# Side-chain swaps in a minibinder against DauD

The target is the aklanonic acid methyl ester cyclase DauD.

Target sequence: MSAEENKALIRRFFEAIDHACKAGNADILDEFLAPDFVEHNPFPGIPPTRDGWKQAFMSFVAGAPGYHIVEDLIAEGDKVAGRITAYGKHEGDLFGIPATGKEIRMTGMAIWRIADGKIVEHWHETDQLGLLQQLGVIPALDQPE

Starting binder sequence: SRRKERLSQLHMIVRYALFRMKQDMLGAILEDDSLSEEEKDAKSAEVKALKKKLDAETDAEYAALIAQ

Co-folded model of the target and the binder:
Amino acid sequence: MSAEENKALIRRFFEAIDHACKAGNADILDEFLAPDFVEHNPFPGIPPTRDGWKQAFMSFVAGAPGYHIVEDLIAEGDKVAGRITAYGKHEGDLFGIPATGKEIRMTGMAIWRIADGKIVEHWHETDQLGLLQQLGVIPALDQPE
Amino acid sequence: SRRKERLSQLHMIVRYALFRMKQDMLGAILEDDSLSEEEKDAKSAEVKALKKKLDAETDAEYAALIAQ
């Protein structure tokens, strides 16, 4: 698939993610994630598999339902890199923290590898410190006056 | 209200710490190749139940402190 086709797949994946969030069901994501999908940066205690990824996703949906903005996508070969912002409202347990009702914003970067029209591998890093600061668990540090 | 803000923050810190402890313990269970799948499931259920119990105790202590 071309770089443009790979980027289009990732855009459709995030549309499906937001739909799955509204539906409360992650089964539609099997159209995008290969059965042998590997997560290289799983959260602790989460298997590095498609089912593990869906499990982690559903936990975020339960804690802070919302939507995603695809800020930038760059594709080369069989990989897409993306800069993503997630928005949600803290309405359930999130990272063990009881609902605060706060609007939250989580930024992140990811790389997806695509084969045979499906996502086969994923790497990601997210601004978890910033999220914990928004929730009031960790104080904001090094802020200029 | 400053007291209530501090108690709320402490409540969240303890809840976050309990979450981290649960995730680390589940990770260790998942990686333990000496355990059968049935043993992993049983140990994971025990960890989840322990965290649920400690969450409830922490929430009750917080509620009692706020009521003062």

Every structure here is computed, and every verdict on binding is a prediction drawn from a modelled interface, not a measurement.

## Design 1: Q9I/R15N/L30W

If Q9I/R15N/L30W goes ahead, the parent sequence, here the starting binder, is predicted to remain by far the better binder. All three swaps lie in the binder's first helix. In the parent, Arg15 forms a salt bridge with target Asp93, hydrogen-bonds to the backbone of target Gly96 and rests against target Pro98. Binder Leu30 meets target Pro47, while binder Gln9 grazes target Gly136, Val137 and Pro139. The variant cannot be placed reliably on the target. A short, neutral asparagine is unlikely to do the work of arginine, but the other swaps may share the blame.

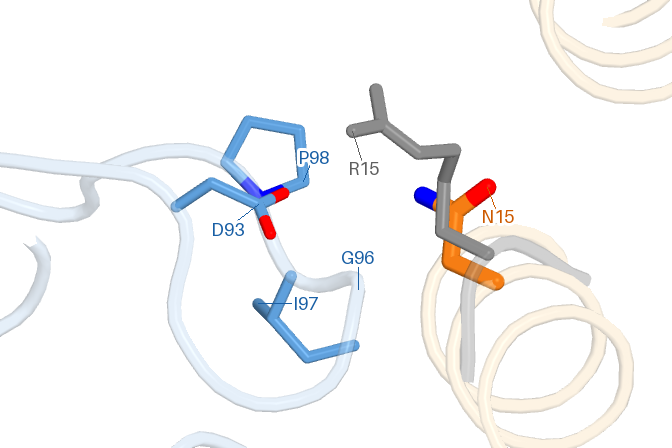
R15N is shown with the old side chain in gray, the new one in orange, and target Asp93, Gly96, Ile97 and Pro98 in blue. Throughout, dashed lines are the polar contacts of just the one model drawn; the text goes by what most predictions agree on, which may be fewer bonds.

## Design 2: R15I/Q23L

Judged against the parent sequence, R15I/Q23L confers greatly diminished predicted binding. Both original residues hydrogen-bond to the target's loop backbone, binder Arg15 at Gly96 and binder Gln23 at Pro44. The hydrocarbon side chains that replace them can form neither those bonds nor a salt bridge, which may be why no dependable complex emerges.

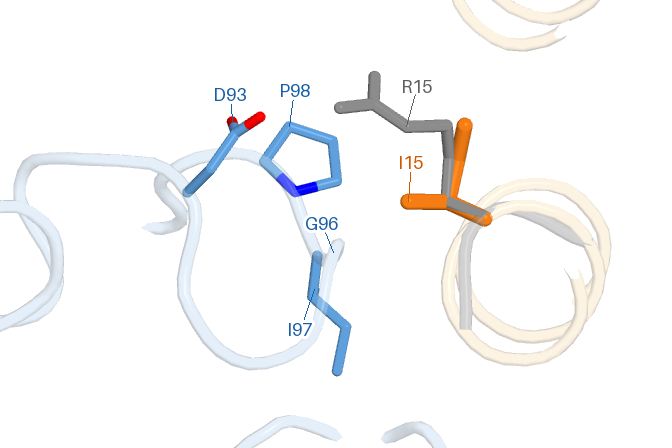
R15I, superimposed on the parent's pose, appears beside target Asp93, Gly96, Ile97 and Pro98.

## Design 3: R15K/L30N/K51Y

Once R15K/L30N/K51Y is made, the modelled interaction is weakened. Binder Lys15 still lies against target Pro98 but, despite its positive charge, loses the bonds to target Asp93 and Gly96. This suggests that the site needs the reach and multiple donors of arginine's guanidinium group. Binder Asn30 gives up leucine's contact with target Pro47 and only brushes target Gly45. In the binder's second helix, Tyr51 loses lysine's faint contact with target Gly96. The cost cannot be divided among the three.

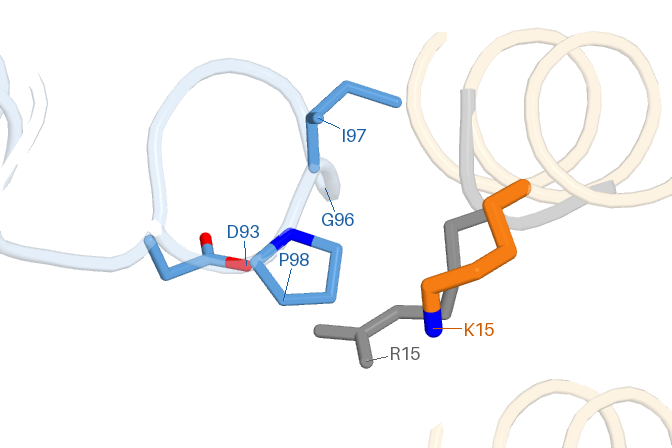
R15K is shown with target Asp93, Gly96, Ile97 and Pro98.

## Design 4: F19I/D24I

With F19I/D24I, predicted affinity falls far below that of the parent sequence. On the parent's first helix, Phe19 lies against target Phe95 and Gly96, whereas Asp24 only skims target Pro44. The variant has no trustworthy placement. A flat ring suits an aromatic neighbour and the exposed backbone of a glycine, and branched isoleucine probably covers them poorly, although that swap is not tested alone.

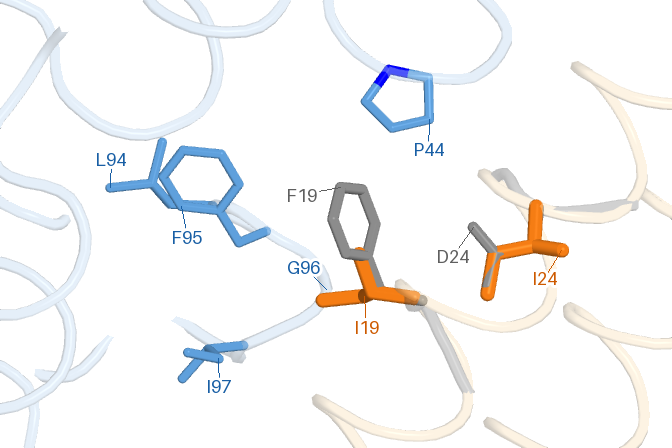
F19I/D24I is overlaid on the parent's pose with target Pro44, Leu94, Phe95, Gly96 and Ile97.

## Design 5: R15M

If R15M is introduced, the parent sequence is expected to stay the better binder. Binder Met15 makes only glancing contact with target Phe95 and Gly96. Gone are arginine's salt bridge to target Asp93, its hydrogen bond to target Gly96 and its packing against target Pro98. This lone swap isolates the position, and indicates that a long, flexible side chain is not enough without the charged, hydrogen-bonding tip.

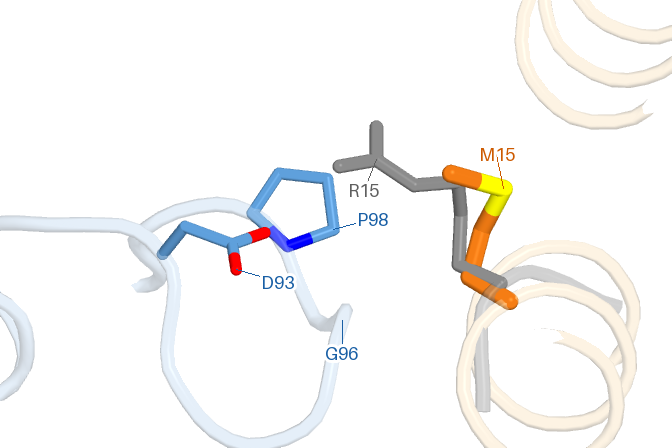
R15M is shown near target Asp93, Gly96 and Pro98.

## Design 6: F19I/Q23D

Compared with the parent sequence, F19I/Q23D is predicted to bind far more weakly. The binder loses the ring that covers target Phe95 and Gly96, along with the amide that donates a hydrogen bond to the backbone of target Pro44. Aspartate cannot donate that bond, and its charge would sit poorly beside a carbonyl oxygen. Either change could matter, but the modelled complex is too uncertain to show new contacts.

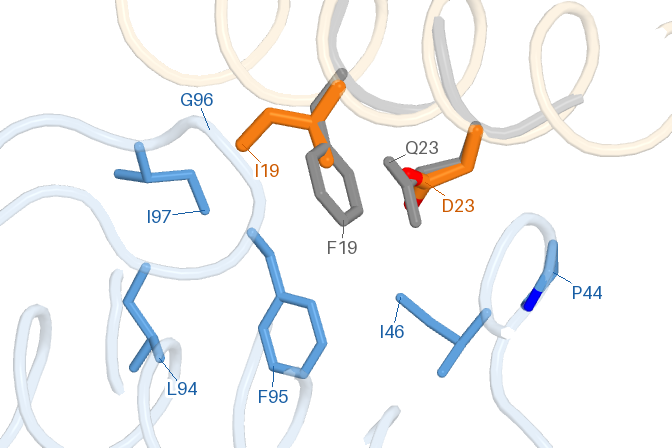
F19I/Q23D is laid over the parent's pose with target Pro44, Ile46, Leu94, Phe95, Gly96 and Ile97.

## Design 7: R15N/Q23V

Once R15N/Q23V is made, the predicted interaction is severely undermined, and no reliable binding geometry remains. Binder Asn15 is polar but probably too short to span target Asp93 and Gly96, and the side chain of binder Val23 has no donor for target Pro44. As in design 2, the polar links to two target loops are stripped away together.

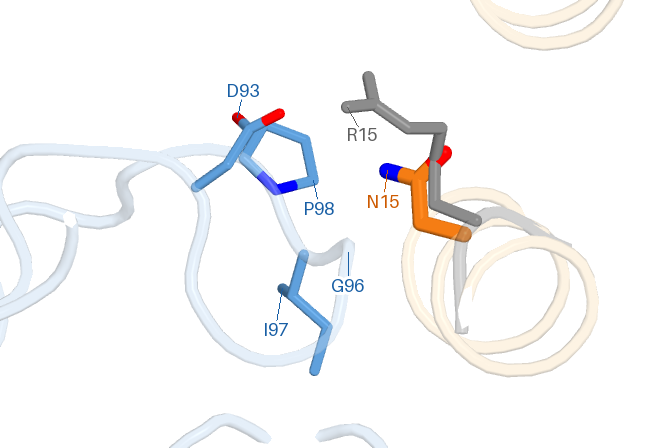
R15N, placed in the parent's pose, is shown with target Asp93, Gly96, Ile97 and Pro98.

## Design 8: H11W/R15W/Y16K

For H11W/R15W/Y16K, computed affinity is sharply diminished versus the parent sequence. On the parent's first helix, His11 grazes target Pro98, and Tyr16 sits in a hydrophobic patch formed by target Phe95, Ile97, Leu132 and Val137. Lysine would bring a charge into that patch, while tryptophan at binder position 15 cannot form the salt bridge with target Asp93. Both are plausible causes, though the variant yields no credible complex in which to check them.

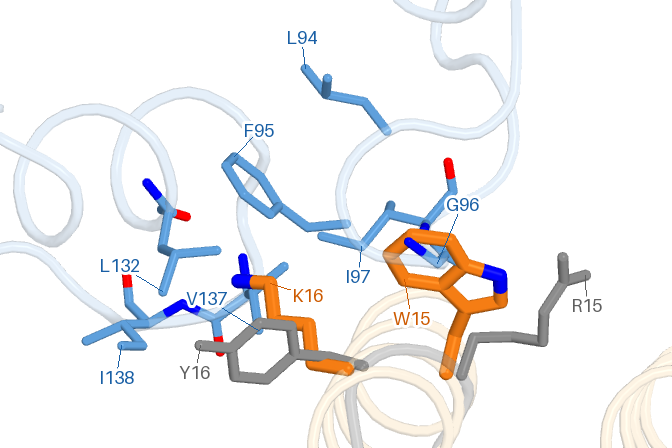
R15W/Y16K is superimposed on the parent's pose with target Leu94, Phe95, Gly96, Ile97, Leu132, Val137 and Ile138.

## Design 9: M12Y/Y16L

If M12Y/Y16L goes ahead, the parent sequence is predicted to bind much better than the variant. The parent's Met12, on the first helix, contacts target Ile97 and Thr100, a turn away from binder Tyr16. The swaps in effect move the ring from position 16 to 12, and the binder's placement becomes uncertain. Leucine may underfill the hydrophobic patch, tyrosine may crowd methionine's site, or both.

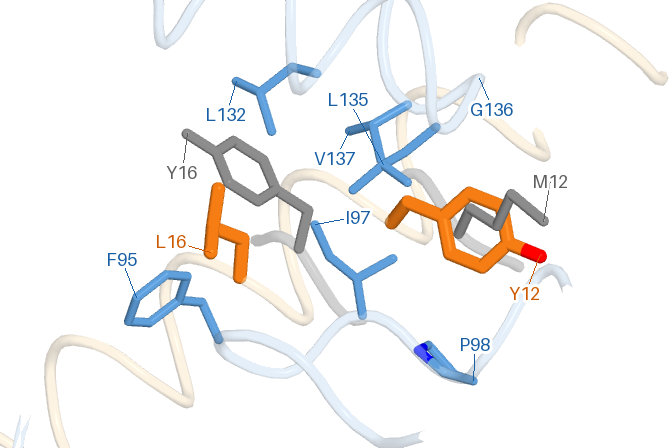
M12Y/Y16L is shown among target Phe95, Ile97, Pro98, Leu132, Leu135, Gly136 and Val137.

## Design 10: M12Q

Judged against the parent sequence, M12Q confers essentially no change in predicted binding. Binder Gln12 keeps methionine's contact with target Ile97 and loses the one with target Thr100. The position seems to tolerate a polar side chain of similar length. The swap is not kept, so the starting binder is still the parent.

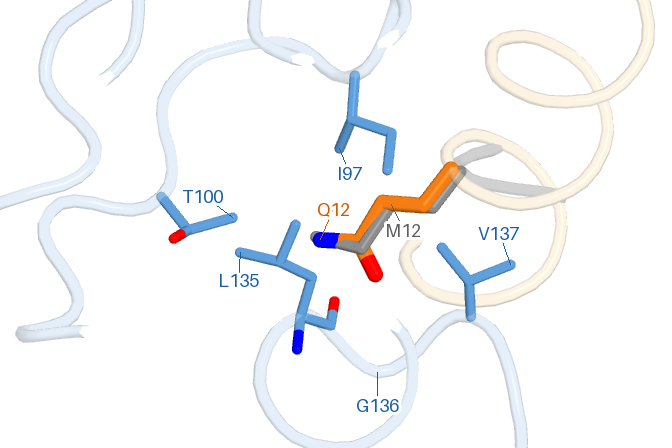
M12Q appears with target Ile97, Thr100, Leu135, Gly136 and Val137.

## Design 11: H11Y/K48E

Once H11Y/K48E is made, the modelled interaction is strengthened, and both swaps enter the parent sequence. Where histidine only grazes target Pro98, binder Tyr11 settles against it, a favourable pairing of aromatic and proline rings. Position 48, in the binder's second helix, has no persistent target contact before or after. Elsewhere, binder Met12 gains contact with target Val137, and binder Gln23 loses its hydrogen bond to target Pro44, so that bond appears dispensable. Tyrosine offers the more direct explanation, but the charge reversal may contribute.

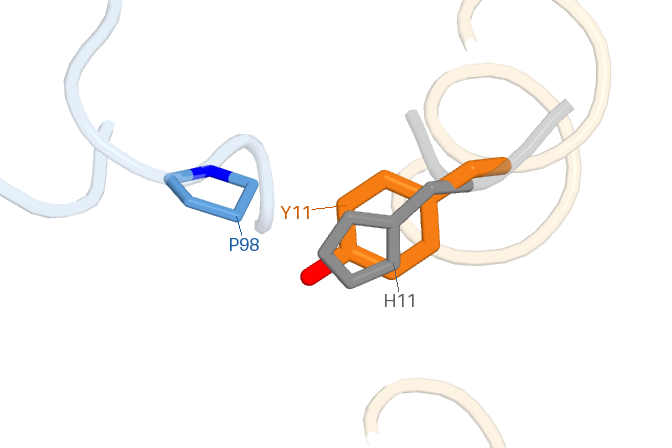
H11Y is shown beside target Pro98.

## Design 12: L26I/G27K

With L26I/G27K, predicted affinity stays about level with the parent sequence. Late in the binder's first helix, Ile26 now rests on target Gly45 and Lys27 on target Pro44, where the earlier residues make only light contact. Meanwhile binder Met12 loses target Val137. The changes may offset one another, and neither swap is retained.

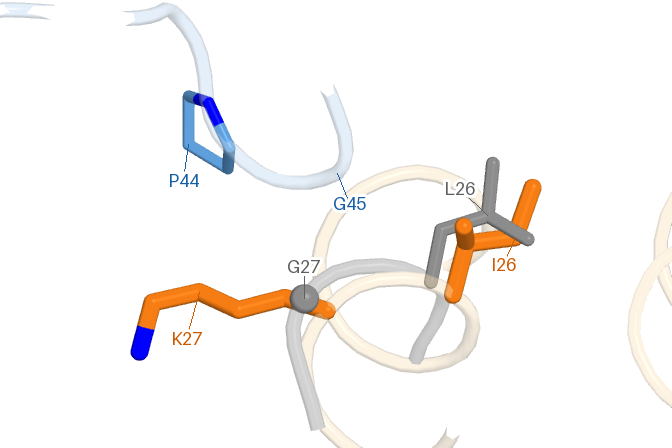
L26I/G27K is shown with target Pro44 and Gly45.

## Design 13: Y11F/F19G

If Y11F/F19G is introduced, the parent sequence is expected to remain much the stronger binder. Binder Phe11 keeps a ring that could meet target Pro98, but binder Gly19 has no side chain to cover target Phe95 and Gly96, and may also loosen the helix. No convincing bound arrangement results. Glycine is the likelier cause, in keeping with the poor showing of both designs containing F19I.

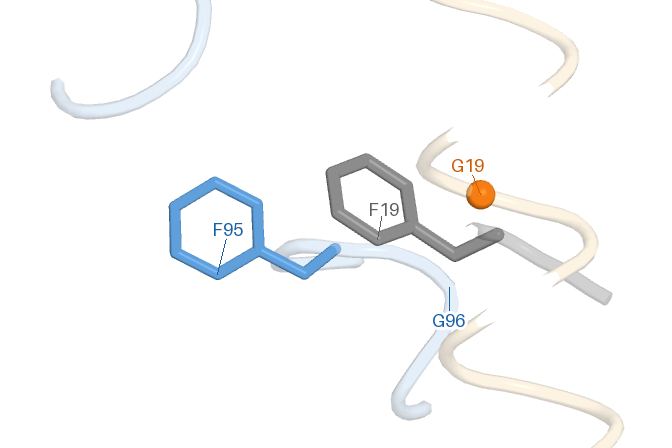
F19G appears beside target Phe95 and Gly96.

## Design 14: R2K/M12I/V14T

Relative to the parent sequence, R2K/M12I/V14T confers improved predicted binding, and all three first-helix swaps are carried forward. Binder Ile12 keeps methionine's contacts with target Ile97 and Val137 and adds target Gly136, suggesting that a compact, branched hydrophobe fits well between these loops. Binder Lys2 loses arginine's marginal contact with target Glu145, and binder position 14 stays out of regular contact. Ile12 shows the visible gain, but its share is not isolated.

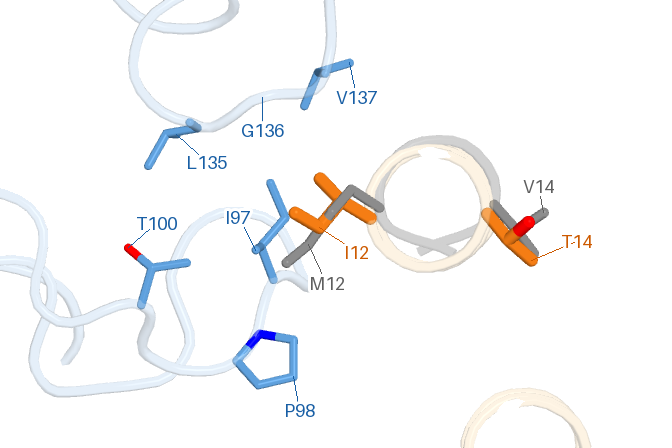
M12I/V14T is shown with target Ile97, Pro98, Thr100, Leu135, Gly136 and Val137.

## Design 15: Y11G/Y16F

Once Y11G/Y16F is made, the computed interaction is greatly weakened. Binder Gly11 abandons target Pro98. Binder Phe16 keeps target Phe95, Leu132 and Val137 but loses Ile97, and added packing of binder Arg15 against target Gly96 does not compensate. Removing the ring at position 11 and putting glycine in a helix seems the greater disturbance, although the missing hydroxyl at position 16 could also count.

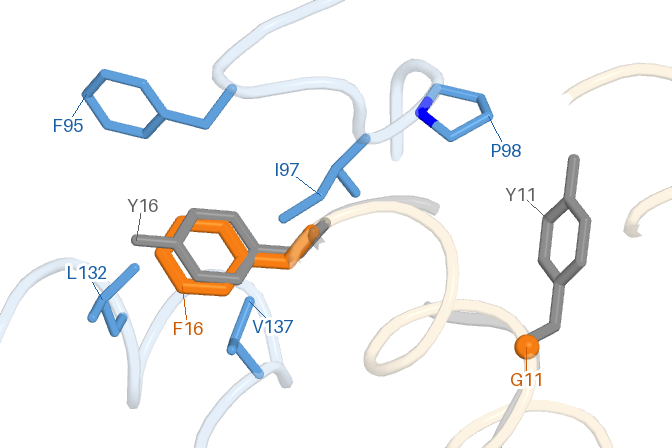
Y11G/Y16F is shown among target Phe95, Ile97, Pro98, Leu132 and Val137.

## Design 16: A17R

For A17R, predicted affinity is improved over the parent sequence, and the swap is kept. Neither alanine nor arginine at this position in the binder's first helix makes lasting contact with the target. The gain belongs to this one swap, but the contacts do not explain it.

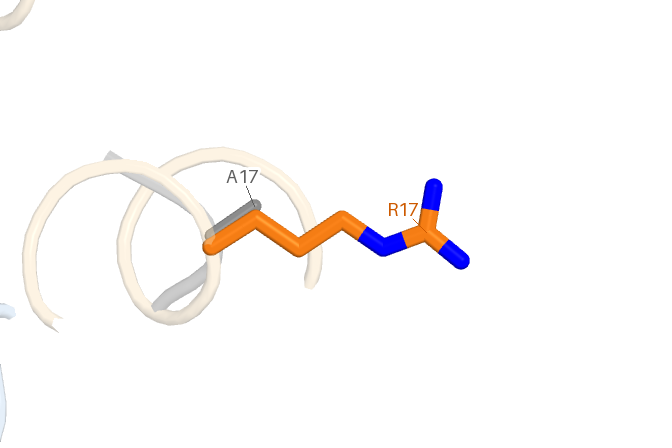
A17R is shown with no target residue near enough to draw.

## Design 17: S8Y/L10E

If S8Y/L10E goes ahead, the parent sequence is predicted to be outperformed, so both first-helix swaps are adopted. Binder Tyr8 just reaches target Thr100, which serine does not, while binder position 10 engages the target as neither leucine nor glutamate. Binder Tyr16 loses its contact with target Ile97. These changes hardly account for the gain. Glutamate may suit an exposed helical surface better than leucine, but that is conjecture.

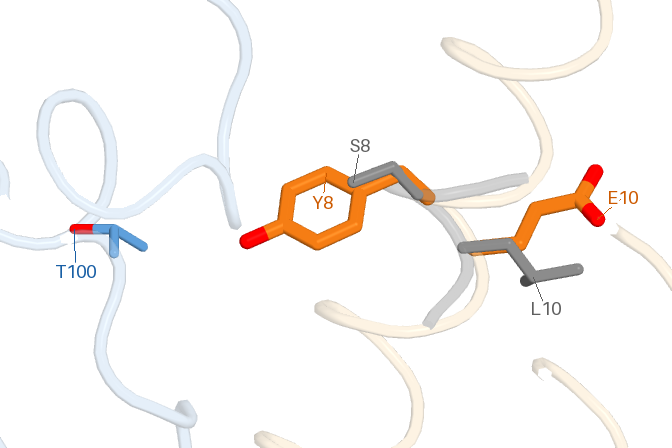
S8Y/L10E appears with target Thr100.

## Design 18: L26D

Judged against the parent sequence, L26D leaves predicted binding about the same and is not kept. Leucine and aspartate alike only brush target Gly45. Together with design 12, this suggests that binder position 26 lies at the rim of the interface, where side-chain chemistry matters little.

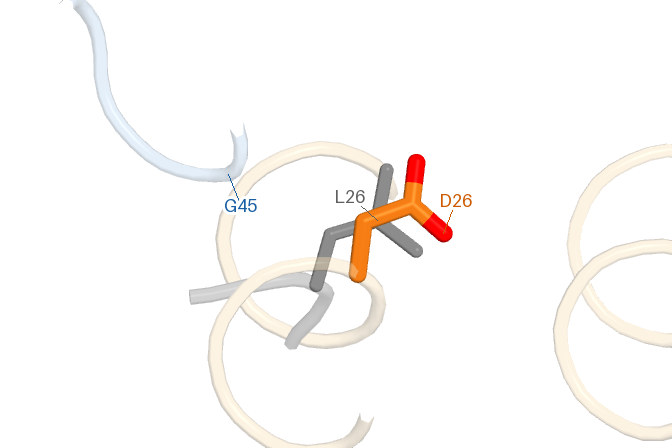
L26D is shown near target Gly45.

## Design 19: R15A/Q23D

Once R15A/Q23D is made, the predicted interaction is badly undermined, and the parent sequence stands. Alanine is too small to reproduce the contacts of binder Arg15 with target Asp93, Gly96 and Pro98, and aspartate puts a charge where binder Gln23 leans on target Pro44. The variant's position on the target is unresolved. Design 5 implicates the lost arginine, and the second swap may deepen the loss.

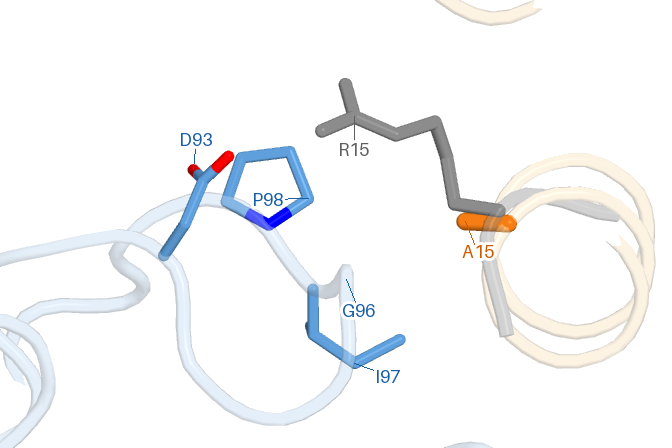
R15A is overlaid on the parent's pose with target Asp93, Gly96, Ile97 and Pro98.

## What DauD wants from a binder

The best design overall is design 17, which carries R2K/S8Y/L10E/H11Y/M12I/V14T/A17R/K48E. It is predicted to bind far better than the starting sequence, and its interface is modelled with confidence.

Final binder sequence: SKRKERLYQEYIITRYRLFRMKQDMLGAILEDDSLSEEEKDAKSAEVEALKKKLDAETDAEYAALIAQ

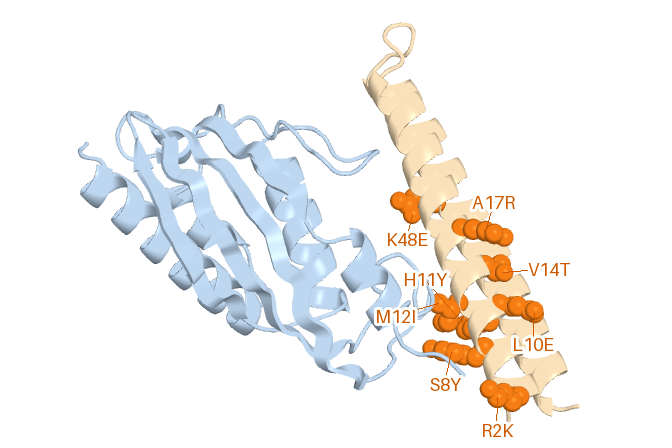
The whole final complex is shown with the target in pale blue, the binder in pale orange and the side chains that differ from the start as orange spheres.

The predictions favor one helix presenting a largely hydrophobic face to the target's loops, with arginine at binder position 15 as a polar anchor on target Asp93 and the Gly96 backbone. Around it they favor aromatic rings: binder Tyr11 on target Pro98, binder Tyr16 on target Phe95, Leu132 and Val137, and binder Phe19 on target Phe95 and Gly96. The evidence for each ring comes from combined swaps. Binder position 12 suits a medium-sized side chain, with isoleucine meeting target Ile97 and Val137 in the best design.

Supporting contacts flank this core. At one end, binder Gln9 hydrogen-bonds to the backbone of target Gly136 and Val137, and binder Ile13 rests against the same valine. At the other, binder Gln23 and Leu30 lie on target Pro44 and Pro47, respectively. Binder position 26 is permissive, and swaps outside the contact surface, such as A17R, can improve predicted binding.

The predictions disfavor every design that replaces binder Arg15, even with lysine. They also argue against glycine at the aromatic positions, aliphatic or charged substitutes for the rings, and changing binder Gln23 together with Arg15 or Phe19.